The target is a bacterial 8-oxo-dGTP diphosphatase: MILYSLMKEVAAAIILDDEKRILLARRKTGEVLAGYWEFPGGKIEDGETPQQCIERELFEELNVKSVGKKILGEIIYHYNRNKIKLIGVLTDLIDKNFLLTVHDKILWVSSTKVLNYNLAPADVVLFQKIRRYIKNV

The starting nanobody, numbered sequentially along its chain: QVQLQESGGGLVQAGGSLRLSCAASGNTFSDLNIGWYRQAPGKEREFVAAIFSDGRTNYADSVKGRFTISRDNAKNTVYLQMNSLKPEDTAVYYCASNANLYWGQGTQVTVSS

Here is the predicted structure of the unmutated complex.
């Protein structure tokens, strides 16, 4: 098992409302990265597509049904002795009546103001790569 | 605006049962997703169970098979049936709605060993 790649694959949901604002969620006290904002998502499990991962994670974390759509881009983020592949998935919500589990707040923010929030470091890098694709319909 | 009020807490022996109620007023109840949360002394508040407007449910792993959430739209009330209670279920139980914007005041559940 030591011969395995240590790279985790993580999906992040890029969710737009009708005004093209993006959903951010803040991790609550007691969680990893407490107080940081993020695109909600999580680790891709064996046998899942990134879209399936997002649909499962949004149900678990935000109690909403969703549809994962196209991949907008991906990045590799290095920290300590590990690295992650973070995959941005364009995502539609079927319902918007959230109940939070690992987050204490959500906000819909203008794409031009996303980087004004204290995002998790990997999420900053992801957004910088994919932001030009978000401005389209 | 939504107003939420919990009731039904109390002291119970391990292995016993309680049913909590969350009465909602304000907005149209039938459209709400309602969640139960709990906070034990010295711990962070944690998710317990949710019921959606369409009747779907979600449960934390720690309560699956022991707790059942239900709703009665005619009474604007969500119930949490708690069976096979354990001392580690001791907490203040809260209901919440609207992205955790609205919270009840909480009801104490104490499970003695």
């Amino acid at each position: 098992m030591i011969l395995y790649s240590l790279m985790k694959e993580v999906a992040a949901a890029i969710i737009l409302d009708d005004e093209k604002r993006i959903l951010l969620a803040r991790r609550k006290t007691g969680e990893v990265l407490a107080g940081y904002w993020e695109f909600p998502g999580g680790k891709i499990e064996d046998g899942e597509t990134p879209q399936q991962c997002i649909e499962r994670e949004l149900f678990e974390e935000l109690n909403v049904k969703s549809v994962g759509k196209k991949i907008l881009g991906e990045i590799i983020y290095h920290y300590n002795r590990n690295k992650i592949k973070l995959i941005g998935v364009l995502t539609d919500l079927i319902d918007k009546n959230f109940l939070l589990t690992v987050h204490d707040k959500i906000l819909w923010v203008s794409s031009t103001k996303v980087l004004n929030y204290n995002l998790a470091p990997a999420d900053v890098v992801l957004f910088q790569k994919i932001r030009r694709y978000i401005k389209n319909v | 605006q939504v107003q939420l009020q919990e009731s039904g807490g109390g002291l119970v022996q391990a292995g016993g049962s309680l049913r909590l109620s969350c009465a909602a007023s304000g907005n149209t109840f039938s459209d709400l997703n309602i969640g139960w949360y709990r906070q034990a002394p010295g711990k962070e508040r944690e998710f317990v169970a949710a019921i959606f407007s369409d009747g779907r449910t979600n449960y934390a792993d720690s309560v699956k098979g022991r707790f059942t959430i239900s709703r009665d739209n005619a009474k604007n009330t969500v119930y949490l049936q708690m069976n096979s209670l354990k001392p580690e279920d001791t907490a203040v139980y809260y209901c919440a709605s609207n992205a955790n914007l609205y919270w009840g005041q909480g009801t104490q559940v104490t499970v003695s060993s």

All structures and effects on binding here are a prediction model's best guesses, not measurements.

The first step is I34->V/F52->N, and predicted affinity improves. In CDR2, F52 lies against the target's F59, N63 and V64, whereas the smaller, polar N52 hydrogen-bonds to N63. Position 34 in CDR1 only grazes target L99 with either side chain. Binder R56 gains contact with F59, but the hydrogen bonds from binder D31 to target N97 and from binder N58 to target N63 disappear, so the contacts do not readily explain the gain. Both mutations are kept.

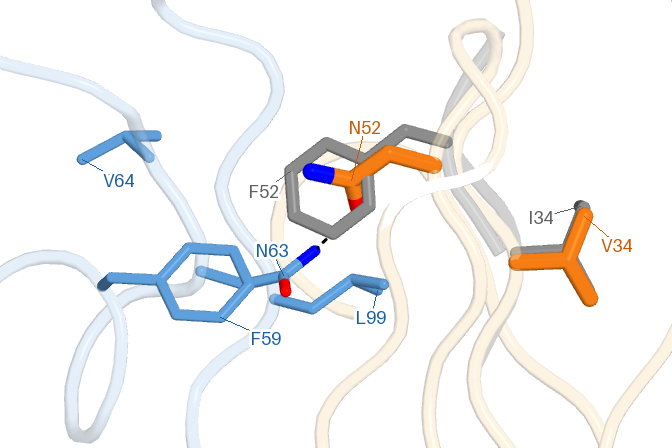
F52->N and I34->V near target F59, N63, V64 and L99, with old side chains in gray, new ones in orange and target residues in blue. Only one of the repeated predictions is pictured each time, with dashes for its possible hydrogen bonds; some don't hold up in repeat predictions, and the text doesn't count them.

Variant R56->D/A99->T is predicted to be a severely compromised binder. Before the change, R56 rests on target F59, while A99 in CDR3 touches target F98 and shares a backbone hydrogen bond with it. Afterwards the model cannot place the nanobody with confidence, leaving no new contacts to interpret and no way to blame either mutation. The pair is dropped.

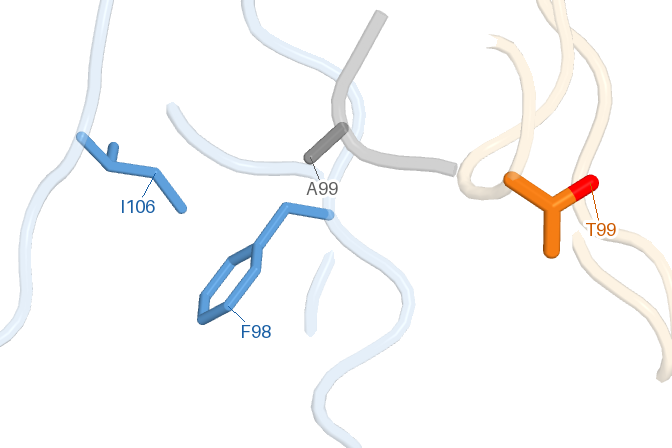
A99->T laid onto the earlier design's pose, beside target F98 and I106.

Binding after R56->D/L101->E is predicted to improve on the best design so far. D56 lies against target K65 and forms a salt bridge with it, and binder N58 recovers its hydrogen bond to target N63. A negative side chain plausibly suits the neighborhood of this lysine better than a positive one. Binder position 101 in CDR3 makes no lasting contact as either leucine or glutamate, so the salt bridge is the more obvious explanation, though it is not tested alone. Both mutations carry forward.

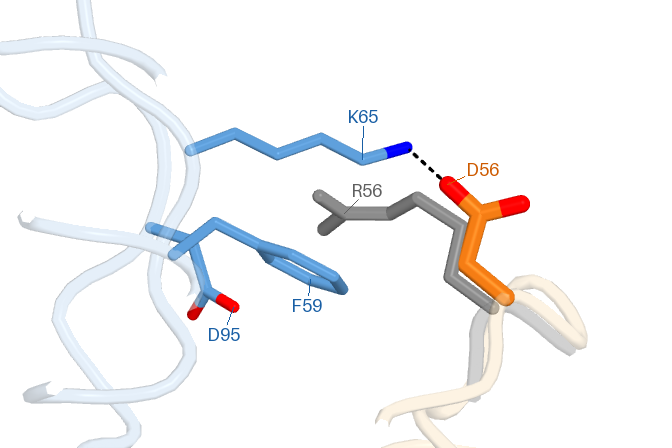
R56->D with target F59, K65 and D95.

The expected outcome of N52->R/N58->D is a loss of binding. R52 reaches widely across the target, touching F59 and K65, hydrogen-bonding to the backbone of N63 and forming a salt bridge with D95. However, it also brings positive charge close to K65, and binder D56 no longer packs against that lysine. D58 still touches F59 but lacks the hydrogen bonds that N58 makes to the F59 backbone and to N63. Unlike asparagine, aspartate has no side-chain hydrogen to donate, which may explain that loss. Neither mutation is kept.

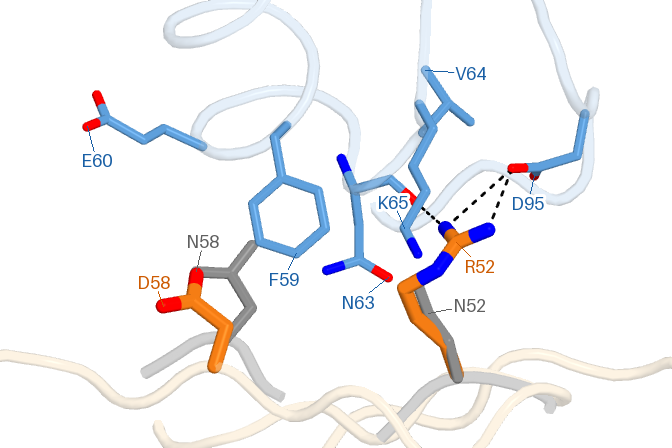
N52->R and N58->D among target F59, E60, N63, V64, K65 and D95.

With G35->Q/T57->K, predicted affinity worsens sharply. Binder G35 in CDR1 only brushes target L99, and T57 in CDR2 only brushes target F59. The variant has no reliable docked position and is discarded. A glycine with little contact can still matter by leaving room, so glutamine may crowd this spot, although the new lysine could also be responsible.

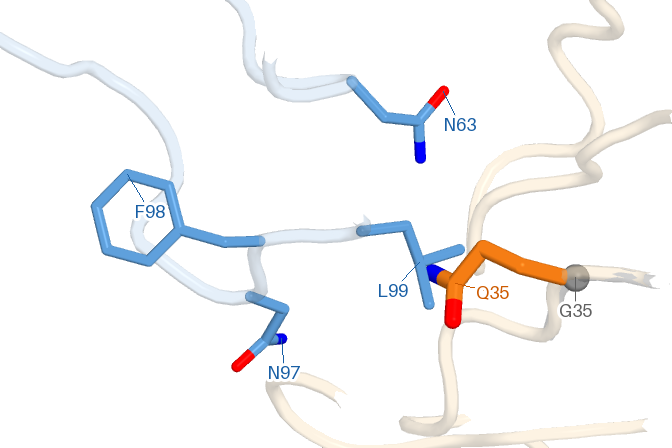
G35->Q laid onto the earlier design's pose, near target N63, N97, F98 and L99.

Variant N52->T/A99->T behaves as an improved binder in the prediction. T52 trades the hydrogen bond to target N63 for packing on F59, a helix residue. T99 keeps the backbone hydrogen bond to target F98 and adds packing against F98 and the strand residue I106. Threonine's short, branched side chain appears to reach these hydrophobic surfaces without much bulk.

Elsewhere, binder N33 gains a hydrogen bond to the backbone of target N63, binder N58 gains one to the backbone of target E60, and binder D56 meets F59. The framework residue R45 loses its backbone bond to target K28. Both threonines are kept. Notice that this design contains D56 and T99, the pair that fared so badly in the second step: their effect seems to depend on the surrounding sequence.

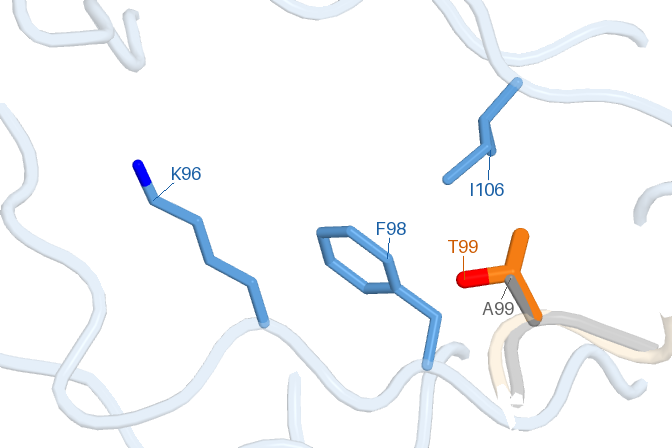
A99->T with target K96, F98 and I106.

Binding after N58->G/N98->L is expected to deteriorate greatly, and no dependable complex emerges. In the best design so far, binder N58 packs on target F59 and hydrogen-bonds to N63 and to the backbones of F59 and E60. Glycine has no side chain to do this work. Binder N98 in CDR3 makes only glancing contact with target N97 and F98, so position 58 is the likelier cause. Both mutations are set aside.

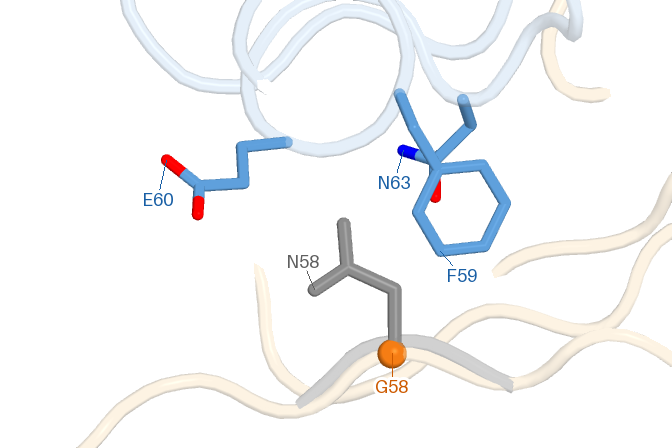
N58->G laid onto the earlier design's pose, with target F59, E60 and N63.

The predicted outcome of N33->D/A96->L is a large loss of binding. N33 in CDR1 hydrogen-bonds to target D95 and to the backbones of N63 and N97, and it also packs on N97. Aspartate would remove its side-chain donor and put a negative charge beside D95. Leucine, meanwhile, adds bulk where binder A96 in CDR3 just reaches target L99. Either could do harm, but the model finds no convincing arrangement to inspect. The variant is dropped.

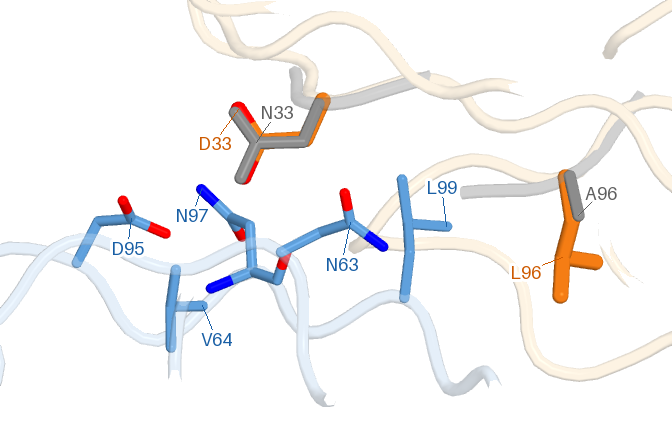
N33->D and A96->L laid onto the earlier design's pose, near target N63, V64, D95, N97 and L99.

Next comes T52->D/T99->A, and predicted affinity worsens. D52 forms a salt bridge with target K65 but gives up the packing on F59. A99 retains the backbone bond and packing with target F98 but no longer reaches I106, while binder N33 picks up contact with target L99. Binder D54 and D56 already pair with K65 in the best design so far, so a third carboxylate may add too little to repay the lost packing. The threonines stay.

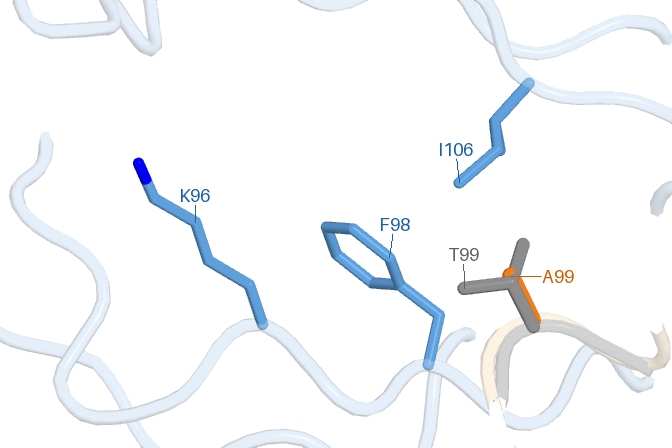
T99->A beside target K96, F98 and I106.

Variant D54->M/T99->I is modelled as a compromised binder. D54 in CDR2 forms a salt bridge with target K65, whereas the neutral M54 has no stable contact with the target. Binder T52 also loses its packing on F59. I99 reproduces the contacts of T99 with target F98 and I106, so its extra hydrophobic bulk brings no visible benefit. The missing salt bridge is a reasonable suspect, but isoleucine cannot be cleared. Neither mutation is adopted.

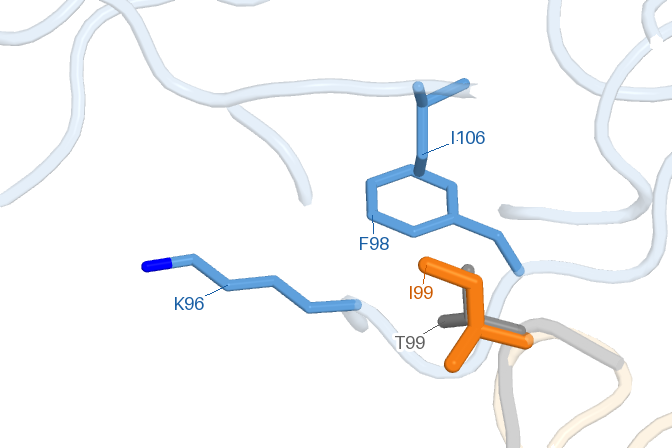
T99->I beside target K96, F98 and I106.

Binding after G35->P/T52->Q is predicted to deteriorate sharply, with no trustworthy placement on the target. Proline replaces the flexible glycine next to target L99, restricting the backbone and removing its amide hydrogen, which could disturb the nanobody's own fold. Glutamine puts a longer polar side chain where T52 rests on target F59. Their effects cannot be separated, and both are discarded.

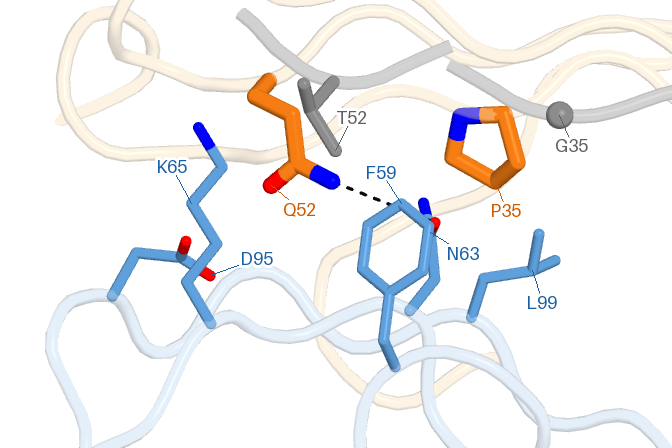
T52->Q and G35->P with target F59, N63, K65, D95 and L99.

The computed outcome of G35->A/N58->R is a major loss of binding, and the docking is again too uncertain to read. Alanine adds just a methyl group near target L99. Arginine can donate hydrogen bonds, but it is probably too long to reproduce those that N58 makes with target F59, E60 and N63. Every variant so far that replaces binder G35 or N58 has fared worse, so either position could be responsible. The original residues remain.

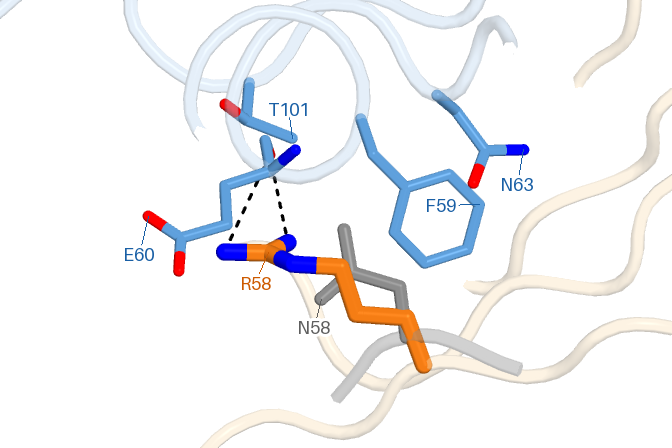
N58->R near target F59, E60, N63 and T101.

For D56->V/T99->I, predicted affinity worsens. V56 still touches target F59 but loses both the packing and the salt bridge with K65. I99 again makes the same contacts as threonine with target F98 and I106. This fits the idea that K65 favors acidic partners at binder positions 54 and 56. Both variants that test the idea also carry I99, however, so isoleucine could contribute to both losses. The pair is not kept.

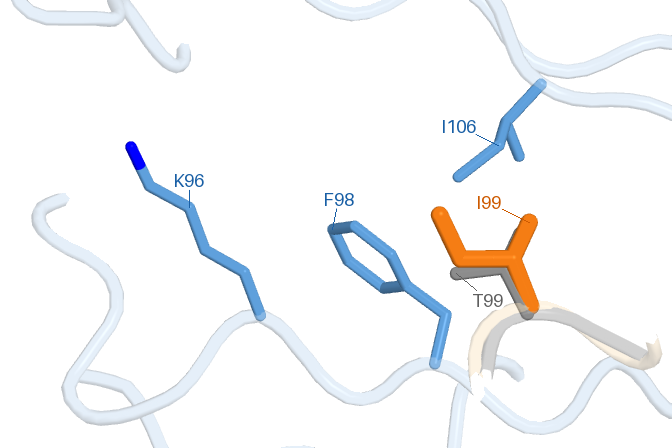
T99->I with target K96, F98 and I106.

Variant A50->W/T57->N is expected to be a much weaker binder. The methyl group of A50 in CDR2 sits directly against target N63, while binder T57 has only marginal contact with F59. The model cannot settle on a bound arrangement for the variant. Tryptophan plausibly needs more room than there is beside N63, though position 57 may contribute. Both mutations are dropped.

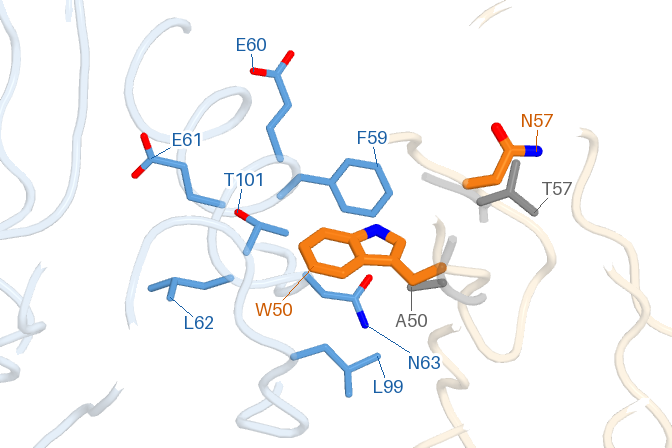
A50->W and T57->N near target F59, E60, N63, L99 and T101.

Binding after A50->F/D54->A is predicted to deteriorate greatly, again without a credible complex. Phenylalanine puts a ring where A50 meets target N63, and alanine removes the charge that pairs D54 with target K65. The earlier variant lacking D54 still docks, whereas neither variant with an aromatic residue at position 50 does, which points toward crowding as the larger problem. This pair is also left behind.

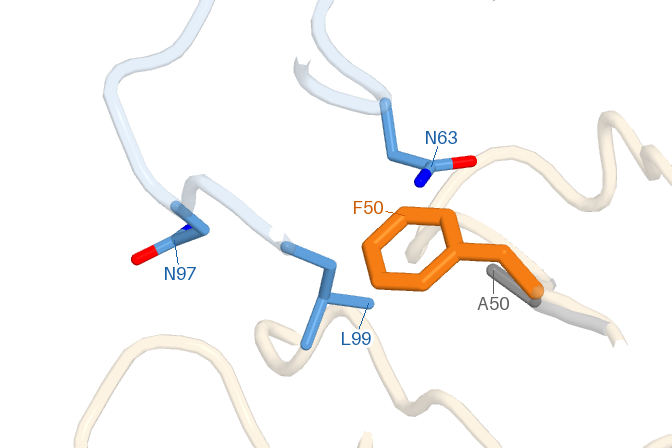
A50->F laid onto the earlier design's pose, with target N63, N97 and L99.

The best design overall comes from the sixth step and carries I34->V/F52->T/R56->D/A99->T/L101->E relative to the start. It is predicted to bind far better than the starting nanobody, with moderate confidence in the modelled interface.

Its sequence is: QVQLQESGGGLVQAGGSLRLSCAASGNTFSDLNVGWYRQAPGKEREFVAAITSDGDTNYADSVKGRFTISRDNAKNTVYLQMNSLKPEDTAVYYCASNTNEYWGQGTQVTVSS

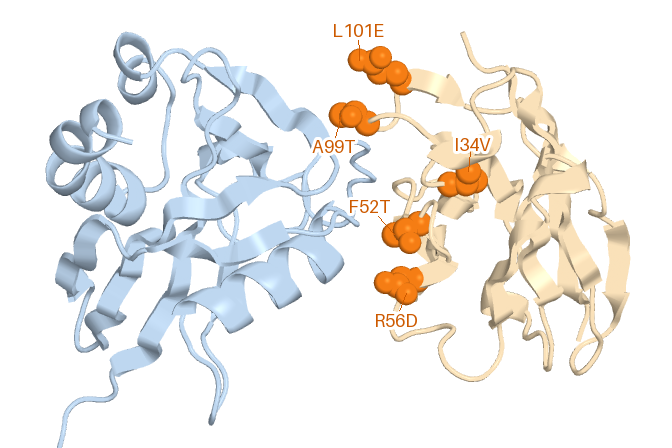
The whole final complex, with the target in pale blue, the binder in pale orange and side chains that differ from the start as orange spheres.

For this target, the predictions favor compact side chains and well-placed hydrogen bonds, with the caution that every mutation was tested as part of a pair. The binder's asparagines carry much of the polar interface: N33 addresses target N63, D95 and N97, and N58 addresses target F59, E60 and N63. Aspartates at binder positions 54 and 56 complement target K65. Threonine is favored at 52 against target F59, and at 99 against target F98 and I106.

Several supporting contacts are never varied. Binder D31 bonds through its backbone to target N97, binder Y37 and N100 bond to the backbone of target L100, and binder F47 packs on target N63 and T101.

The predictions also favor keeping binder G35 and A50 small. They argue against replacing N33 or N58, removing the negative charges at 54 and 56, or placing arginine or another aspartate at 52, where a new salt bridge comes with weaker predicted binding in both cases.